The target is a DUF6129 domain-containing protein from Pseudomonadota, and the binder is a nanobody, a single antibody domain that grips mainly through three loops: CDR1, CDR2 and CDR3. Structures and outcomes here are all computed predictions, not laboratory findings. Both chains are numbered sequentially from their first residue.

Target sequence: MIDSIRIDAARLEAIVHALLELPATLDDESVAGSMRSLFPDLRFTSCADDDIPARSKPVAEVGKAAASEAPLFRLYLIDASEHCLRLTNDPELACGIVLARCDED

Starting binder sequence: EVQLVESGGGLVQPGGSLRLSCAASGRISGILAMGWYRQAPGKGRELVAGIRALSGSTGYADSVKGRFTISRDNAKNTLYLQMNSLRPEDTAVYYCAFSGLRYIGDILYEIDYWGQGTLVTVSS

The site poses a mixed chemical problem. One target helix offers greasy side chains (A9, L12, V16, L20) interrupted by two acids, E13 and E21. Beside it run a strand, V59 to V62, with exposed backbone, and a loop of small residues, A65 to S68. A binder must fill the greasy patches, answer the acids and satisfy the backbone.

In the starting model, binder CDR3 does much of this. L101 and L108 pack on the helix, while L108 and E110 pair backbone to backbone with the target strand. In CDR2, R52, L54 and S55 gather around target E21, and in CDR1, L32 packs on H17 and L20. Each design below is compared with the baseline, the best design so far.

## Design 1: R52W/E110T

As a result of R52W/E110T, predicted affinity increases. In CDR2, R52 packs on target E21; W52 spreads over L20, E21 and S68. In CDR3, T110 keeps E110's backbone pairing with E61, its packing on V62 and its side-chain hydrogen bond to the G63 backbone. Removing an acid near E61 may ease charge repulsion, but the two mutations are not tested apart. Both carry forward.

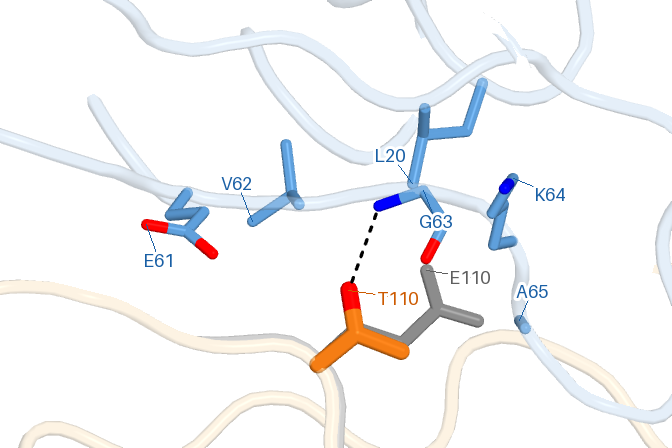
Close-up of E110T, with the old side chain in gray, the new one in orange and target residues, including E61, V62 and G63, in blue. Only one of the repeated predictions is pictured each time, with dashes for its possible hydrogen bonds; the discussion ignores those that don't recur across predictions.

## Design 2: S99G/Y103V

Provided S99G/Y103V is present, the binder's hold on the target is predicted to loosen greatly. Both positions are in CDR3. In the baseline, S99 packs on target A65 and its side chain hydrogen-bonds to the A66 backbone, while Y103 packs on A9. The variant's modelled placement is too uncertain to read new contacts. One likely factor is that glycine has no side chain to replace serine's hydrogen bond. The baseline stays.

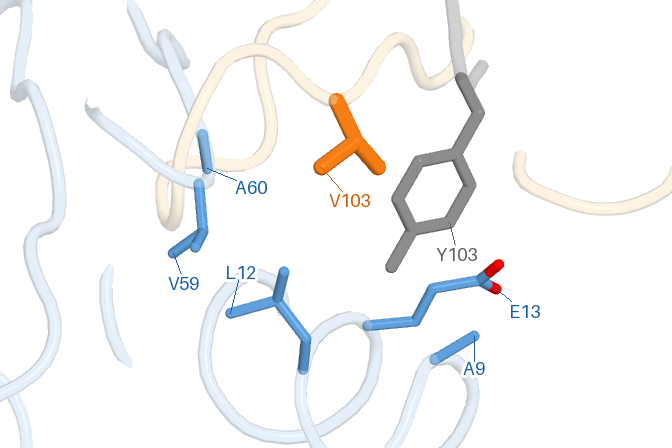
Close-up of Y103V, laid onto the earlier design's pose, near target residues A9, L12 and A60.

## Design 3: S55N/D112E

Introduced into this binder, S55N/D112E is a predicted setback for binding. In CDR2, S55 bonds to target E21 through both backbone and side chain; N55 keeps only the side-chain bond. In CDR3, D112 packs on A65 and A66 and bonds to the A66 backbone; E112 keeps the bond but loses the packing. Both replacements are larger, which may disturb two close fits. Neither is carried forward.

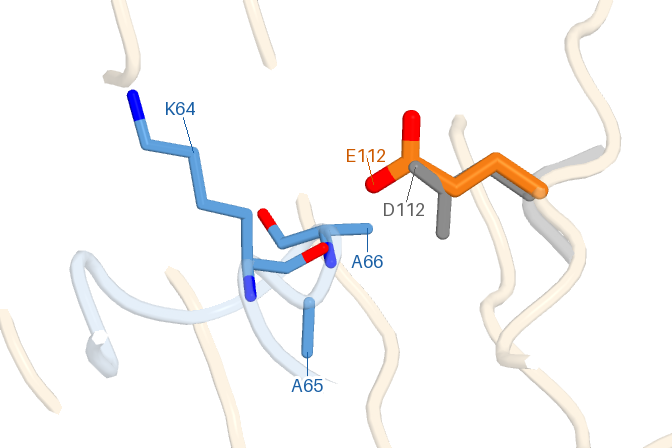
Close-up of D112E beside target residues K64, A65 and A66.

## Design 4: L32E/L101T

Here's my read on L32E/L101T: probably a large loss in affinity. In the baseline, L32 of CDR1 packs on target H17 and L20, and L101 of CDR3 packs on E13 and V16. No dependable placement emerges for the variant, so its contacts can't be compared. A plausible reason is that L32E puts a negative charge where a greasy side chain had met L20. The baseline is unchanged.

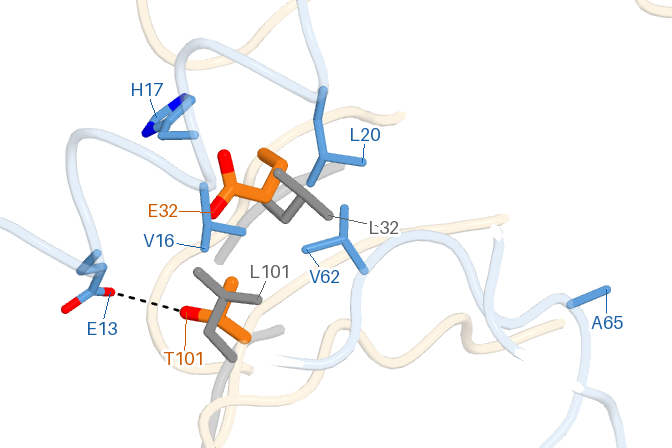
Close-up of L32E and L101T near target residues E13, V16, H17 and L20.

## Design 5: S55T/D106N

Against the target, the S55T/D106N variant is predicted to perform far worse than the baseline. T55, in CDR2, makes only slight contact with target E21, where S55 had held it with two hydrogen bonds. In CDR3, D106 loses its salt bridge with K57, as expected when an acid becomes a neutral amide; N106 only grazes V59. Contacts from Y37 to A66 and from W52 to S68 also disappear. Neither mutation is kept.

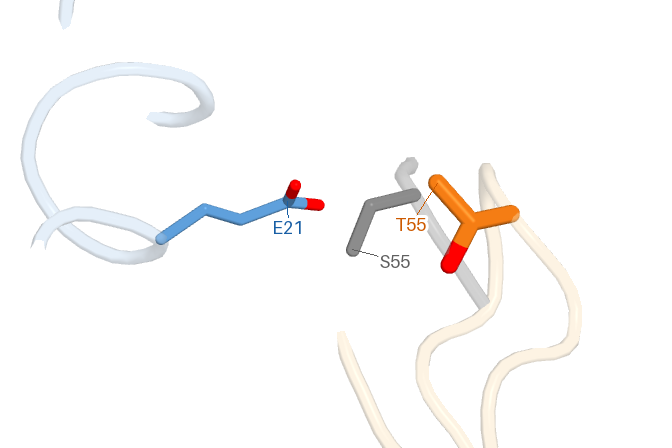
Close-up of S55T beside target residue E21.

## Design 6: S99V/T110R

Annotation for the binder: S99V/T110R is predicted to make it bind the target much worse. Both positions are in CDR3. The baseline's S99 bonds to the target A66 backbone, and T110 packs on V62 while pairing with E61. The variant has no reliable modelled placement. Valine's side chain cannot form the hydrogen bond that serine makes, which may contribute; the effect of R110 remains unresolved. The baseline stays.

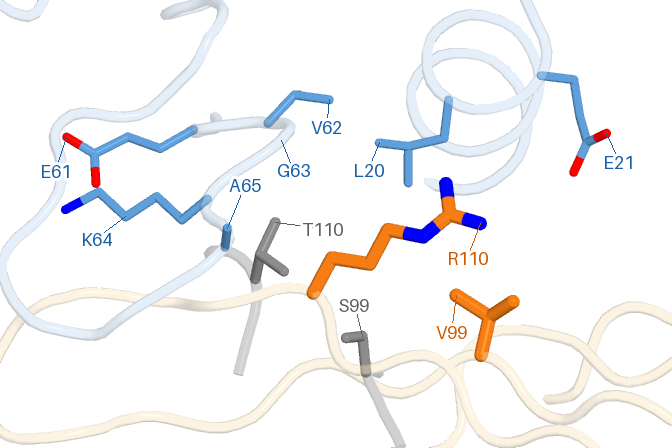
Close-up of T110R and S99V near target residues E61, V62, G63 and A65.

## Design 7: S55D/I107V

As a result of S55D/I107V, predicted affinity decreases. In CDR2, S55's two hydrogen bonds to target E21 give way to D55, an acid facing an acid, so charge repulsion is a reasonable suspect. In CDR3, V107 still packs on A60 and adds V59, while Y103 gains a side-chain bond to the A9 backbone. Those gains do not rescue the pair, and the baseline remains.

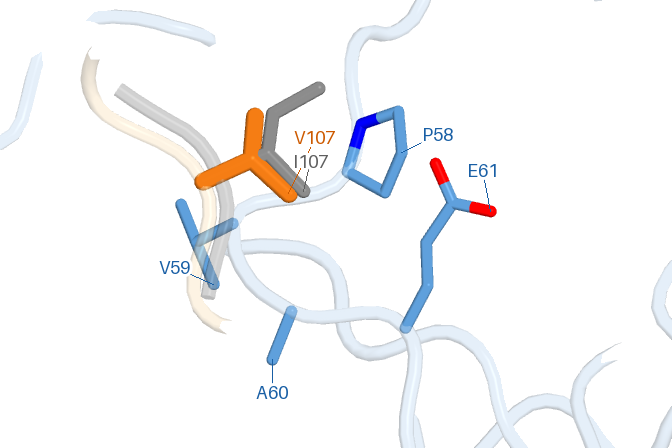
Close-up of I107V near target residues P58, V59, A60 and E61.

## Design 8: I31Q/L108R

Provided I31Q/L108R is present, the binder's hold on the target is predicted to loosen greatly. I31, in CDR1, only grazes target H17. L108, in CDR3, does far more: it packs on L12, E13 and A60 and pairs through its backbone with V59 and E61. The variant's placement is unreliable. Arginine's charge probably suits the greasy surroundings of L12 and A60 poorly. Nothing is carried forward.

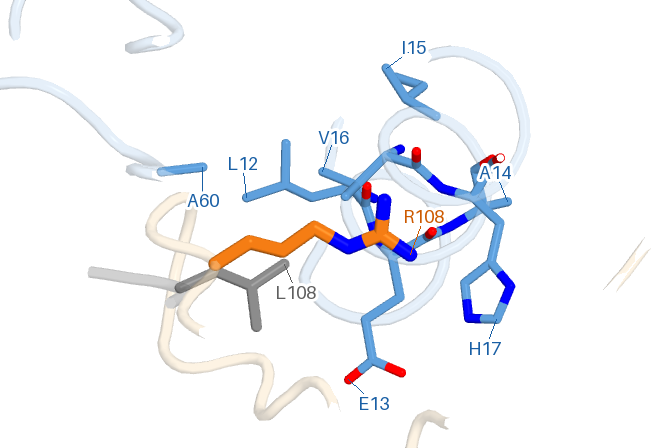
Close-up of L108R, laid onto the earlier design's pose, near target residues L12, E13, V16 and A60.

## Design 9: M34I/S99R

Introduced into this binder, M34I/S99R is predicted to be a large setback for binding. M34, in CDR1, has only a glancing contact with target A67, and I34 has no lasting one. In CDR3, S99 exchanges its A65 packing and A66 backbone bond for R99's bond to the K64 backbone. Arginine's size may displace the neighbors: Y37 loses A66, and W52 loses S68. The baseline stays.

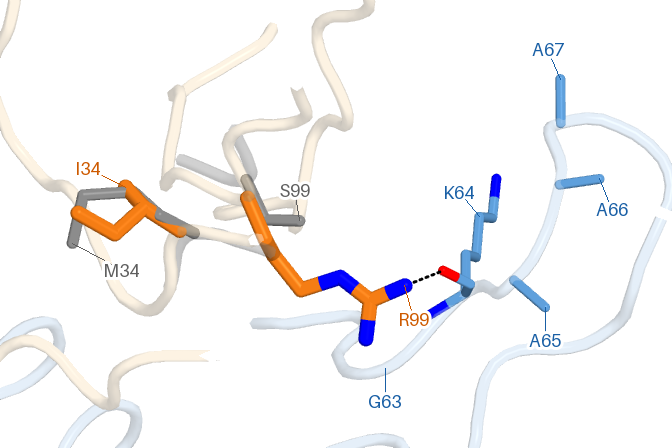
Close-up of S99R and M34I near target residues K64, A65, A66 and A67.

## Design 10: I31R/G35P

Here's my read on I31R/G35P: probably a large loss in affinity. Both positions are in CDR1. Residue 31 grazes target H17 before and after, while G35's slight contact with A67 vanishes in P35. The larger changes lie elsewhere: Y37 lets go of A66, and W52 no longer packs on L20. The direct contacts of the mutated residues don't explain so large a drop. Neither mutation is retained.

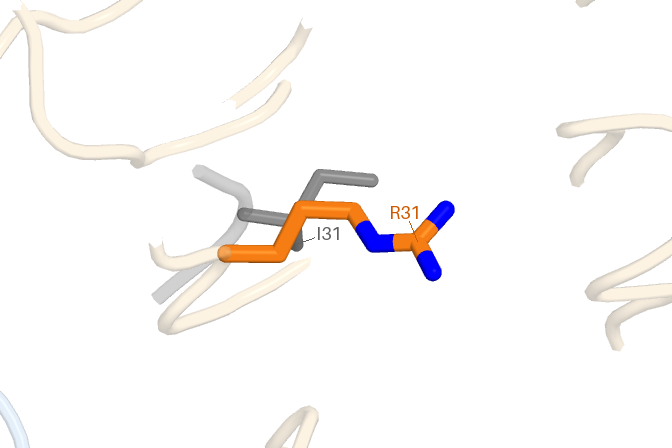
Close-up of I31R, with no target residue close enough to be drawn.

## Design 11: Y103I/D112E

Against the target, the Y103I/D112E variant is predicted to perform far worse than the baseline. In CDR3, Y103 packs on target A9, and D112 packs on A65 and A66 while bonding to the A66 backbone. The variant has no trustworthy placement, so the model cannot show which contacts fail. The longer E112 may again fit poorly beside the small alanines. The baseline is unchanged.

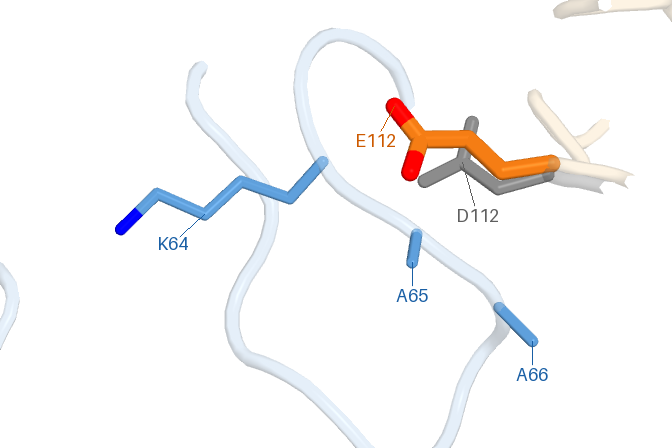
Close-up of D112E beside target residues K64, A65 and A66.

## Design 12: G30S/W52K

Annotation for the binder: G30S/W52K is predicted to make it bind the target better. In CDR1, G30 barely reaches target H17, but S30 hydrogen-bonds to E13. In CDR2, W52 gives up packing on L20 and S68; K52 packs on E21 and bonds to its backbone. Lysine's positive charge plausibly suits that acid. L54 loses its packing on H17, and the credit cannot be divided. Both mutations join the baseline.

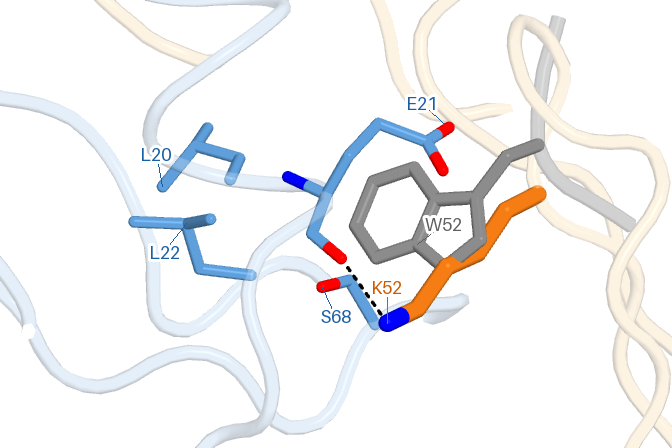
Close-up of W52K near target residues L20, E21, L22 and S68.

## Design 13: M34W/D112E

As a result of M34W/D112E, predicted affinity decreases. W34, in CDR1, loses M34's faint contact with target A67. In CDR3, E112 loses all of D112's steady contacts with A65 and A66, possibly because its side chain is longer. L54 gains H17 and Y103 gains E13, but L32 loses L20, A33 loses A67 and Y37 loses its bond to A66. The baseline stays.

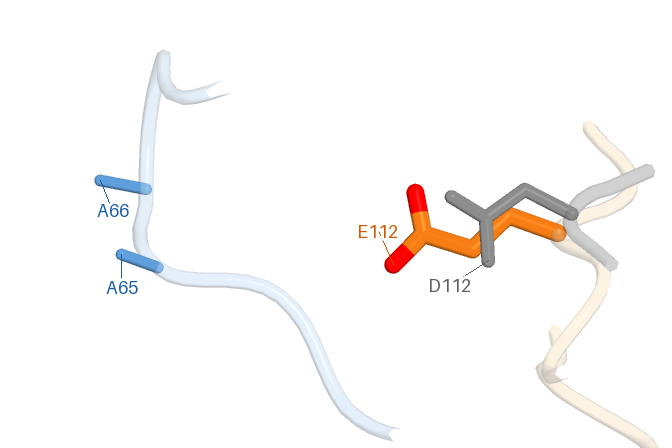
Close-up of D112E beside target residues A65 and A66.

## Design 14: M34L/K52N

Provided M34L/K52N is present, the binder's hold on the target is predicted to loosen greatly. L34, in CDR1, makes no lasting contact. In CDR2, N52 still bonds to target E21, but K52's packing and backbone bond are gone. Asparagine lacks lysine's length and charge, a likely part of the loss. A33 also leaves A67, and Y37 leaves A66. Neither mutation is adopted.

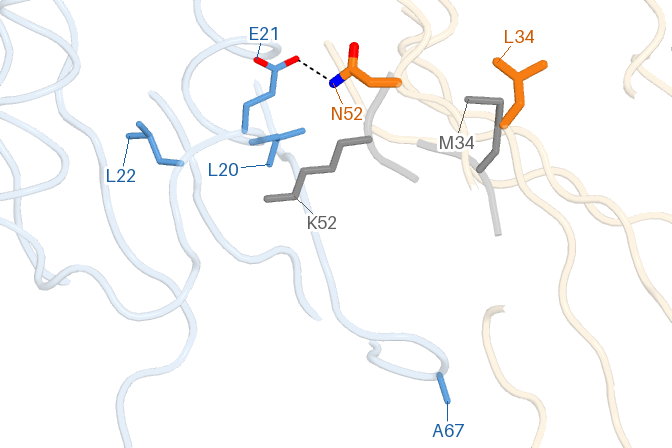
Close-up of K52N and M34L near target residues L20, E21, L22 and A67.

## Design 15: S30Y/S55E

Introduced into this binder, S30Y/S55E is a predicted setback for binding. In CDR1, Y30 replaces S30's bond to target E13 with packing on E13 and H17 and a bond to H17. In CDR2, E55 replaces S55's two bonds to E21 with a like charge, which probably repels. L54 and Y103 gain contacts, while L32, A33 and Y37 lose some. The baseline remains.

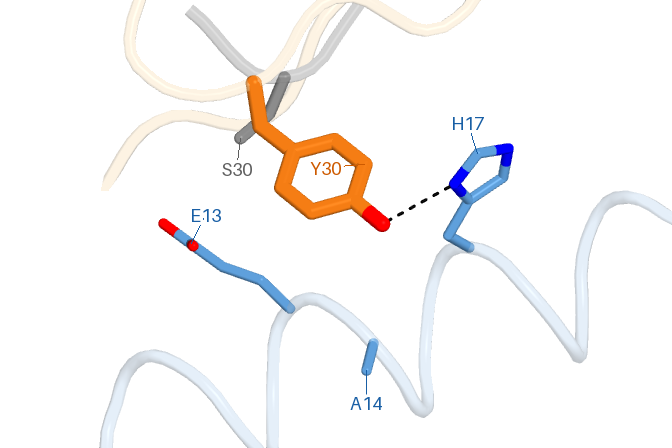
Close-up of S30Y near target residues E13, A14 and H17.

## Design 16: L32F/Y103R

Here's my read on L32F/Y103R: probably no real difference in affinity. In CDR1, F32 keeps L32's packing on target H17 and L20 and adds A65 and S68, as a larger aromatic ring can. In CDR3, R103 only grazes A9 and L12, where Y103 packs on A9. L54 gains H17, but T110 loses its bond to the G63 backbone. Gains and losses may cancel, and the baseline is kept.

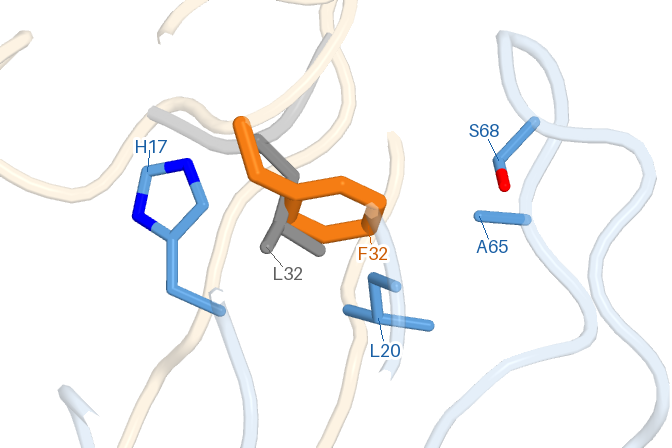
Close-up of L32F near target residues H17, L20, A65 and S68.

## Design 17: A33V/D112Q

Against the target, the A33V/D112Q variant is predicted to perform far worse than the baseline. V33, in CDR1, loses A33's packing on target A67; its extra bulk may not fit. In CDR3, Q112 still packs on A65 but loses A66 and the bond to its backbone. Y37 also leaves A66 and L32 leaves L20, although L54 gains H17. Neither mutation advances.

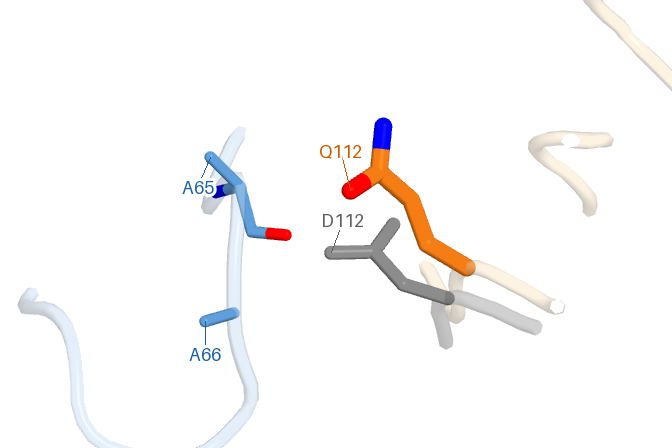
Close-up of D112Q beside target residues A65 and A66.

## Design 18: A33E/K52S

Annotation for the binder: A33E/K52S is predicted to make it bind the target much worse. In CDR1, E33 loses the packing on target A67. In CDR2, S52 barely meets E21, where K52 had packed and bonded to the backbone; serine is probably too short to do the same. Contacts from L32 to L20 and from Y37 to A66 go as well. The baseline stays.

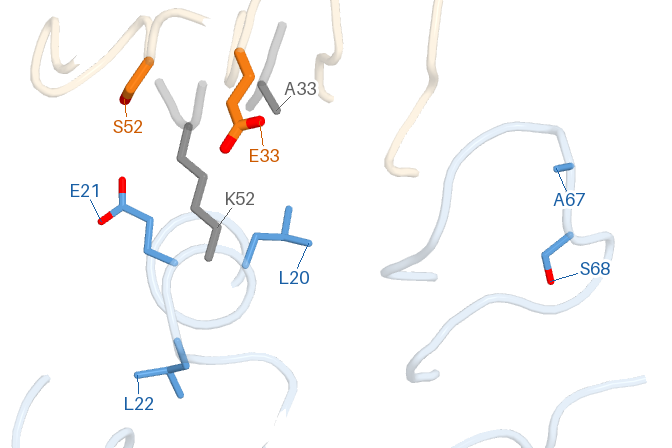
Close-up of K52S and A33E near target residues L20, E21, A67 and S68.

## Design 19: I28L/L32A

As a result of I28L/L32A, predicted affinity increases. Both positions are in CDR1. Residue 28 has no lasting target contact before or after. A32 merely grazes H17, L20 and E21, where L32 had packed on H17 and L20. Yet A33 gains S68, L54 gains H17 and S99 gains A67, while L101 loses E13. The smaller alanine may let its neighbors settle closer, though I28L is not separated from it. Both carry forward.

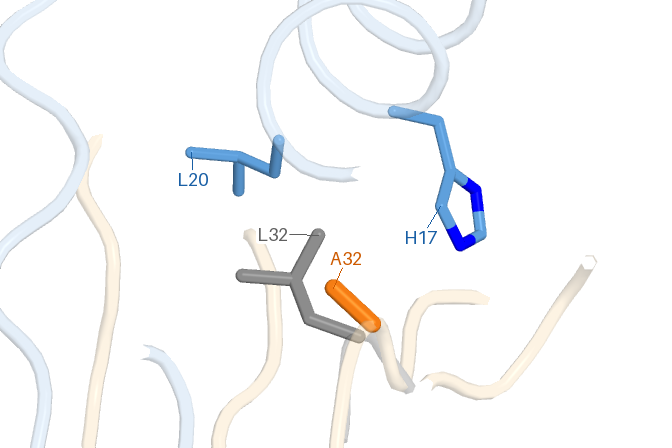
Close-up of L32A near target residues H17 and L20.

## The final design

This last baseline is the best design overall, with a large predicted gain over the start. It carries I28L, G30S, L32A, R52K and E110T; position 52 passes through tryptophan on its way to lysine.

Final binder sequence: EVQLVESGGGLVQPGGSLRLSCAASGRLSSIAAMGWYRQAPGKGRELVAGIKALSGSTGYADSVKGRFTISRDNAKNTLYLQMNSLRPEDTAVYYCAFSGLRYIGDILYTIDYWGQGTLVTVSS

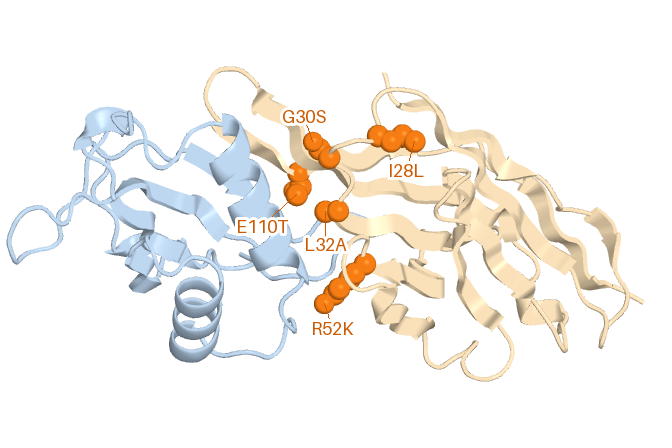
The whole final complex, with the target in pale blue, the binder in pale orange and the side chains that differ from the start as orange spheres.

## What this target wants from a binder

The predictions favor a greasy CDR3 core against the target helix and strand. L108 packs on L12, V16 and A60 and pairs with the strand backbone; L101 covers V16 and H17. The designs with L108R and L101T lose heavily, though each has a partner mutation. At 110, threonine keeps the strand pairing without adding an acid near E61.

Around target E21, they favor lysine at 52 and the small, neutral S55. Asparagine or serine at 52 appears only in designs that lose heavily, and every replacement of S55 tried, whether N, T, D or E, comes with a loss. Acids at 55 look especially unsuited to E21.

Beside the target's alanine loop, compact polar side chains suit best: S99 and D112 both bond to its backbone. Glycine, valine and arginine at 99, and glutamate and glutamine at 112, all occur in losing designs. A33 also seems to want to stay small.

Other positions allow more freedom or leave more doubt. At 32, alanine appears in the best design and phenylalanine in a neutral one, while glutamate appears in a heavy loss. At 103, valine and isoleucine accompany large losses, yet arginine is tolerated alongside L32F, so an aromatic ring is not clearly essential. S30 offers a useful bond to E13. Because the mutations are tested in pairs, these preferences are best checked one at a time.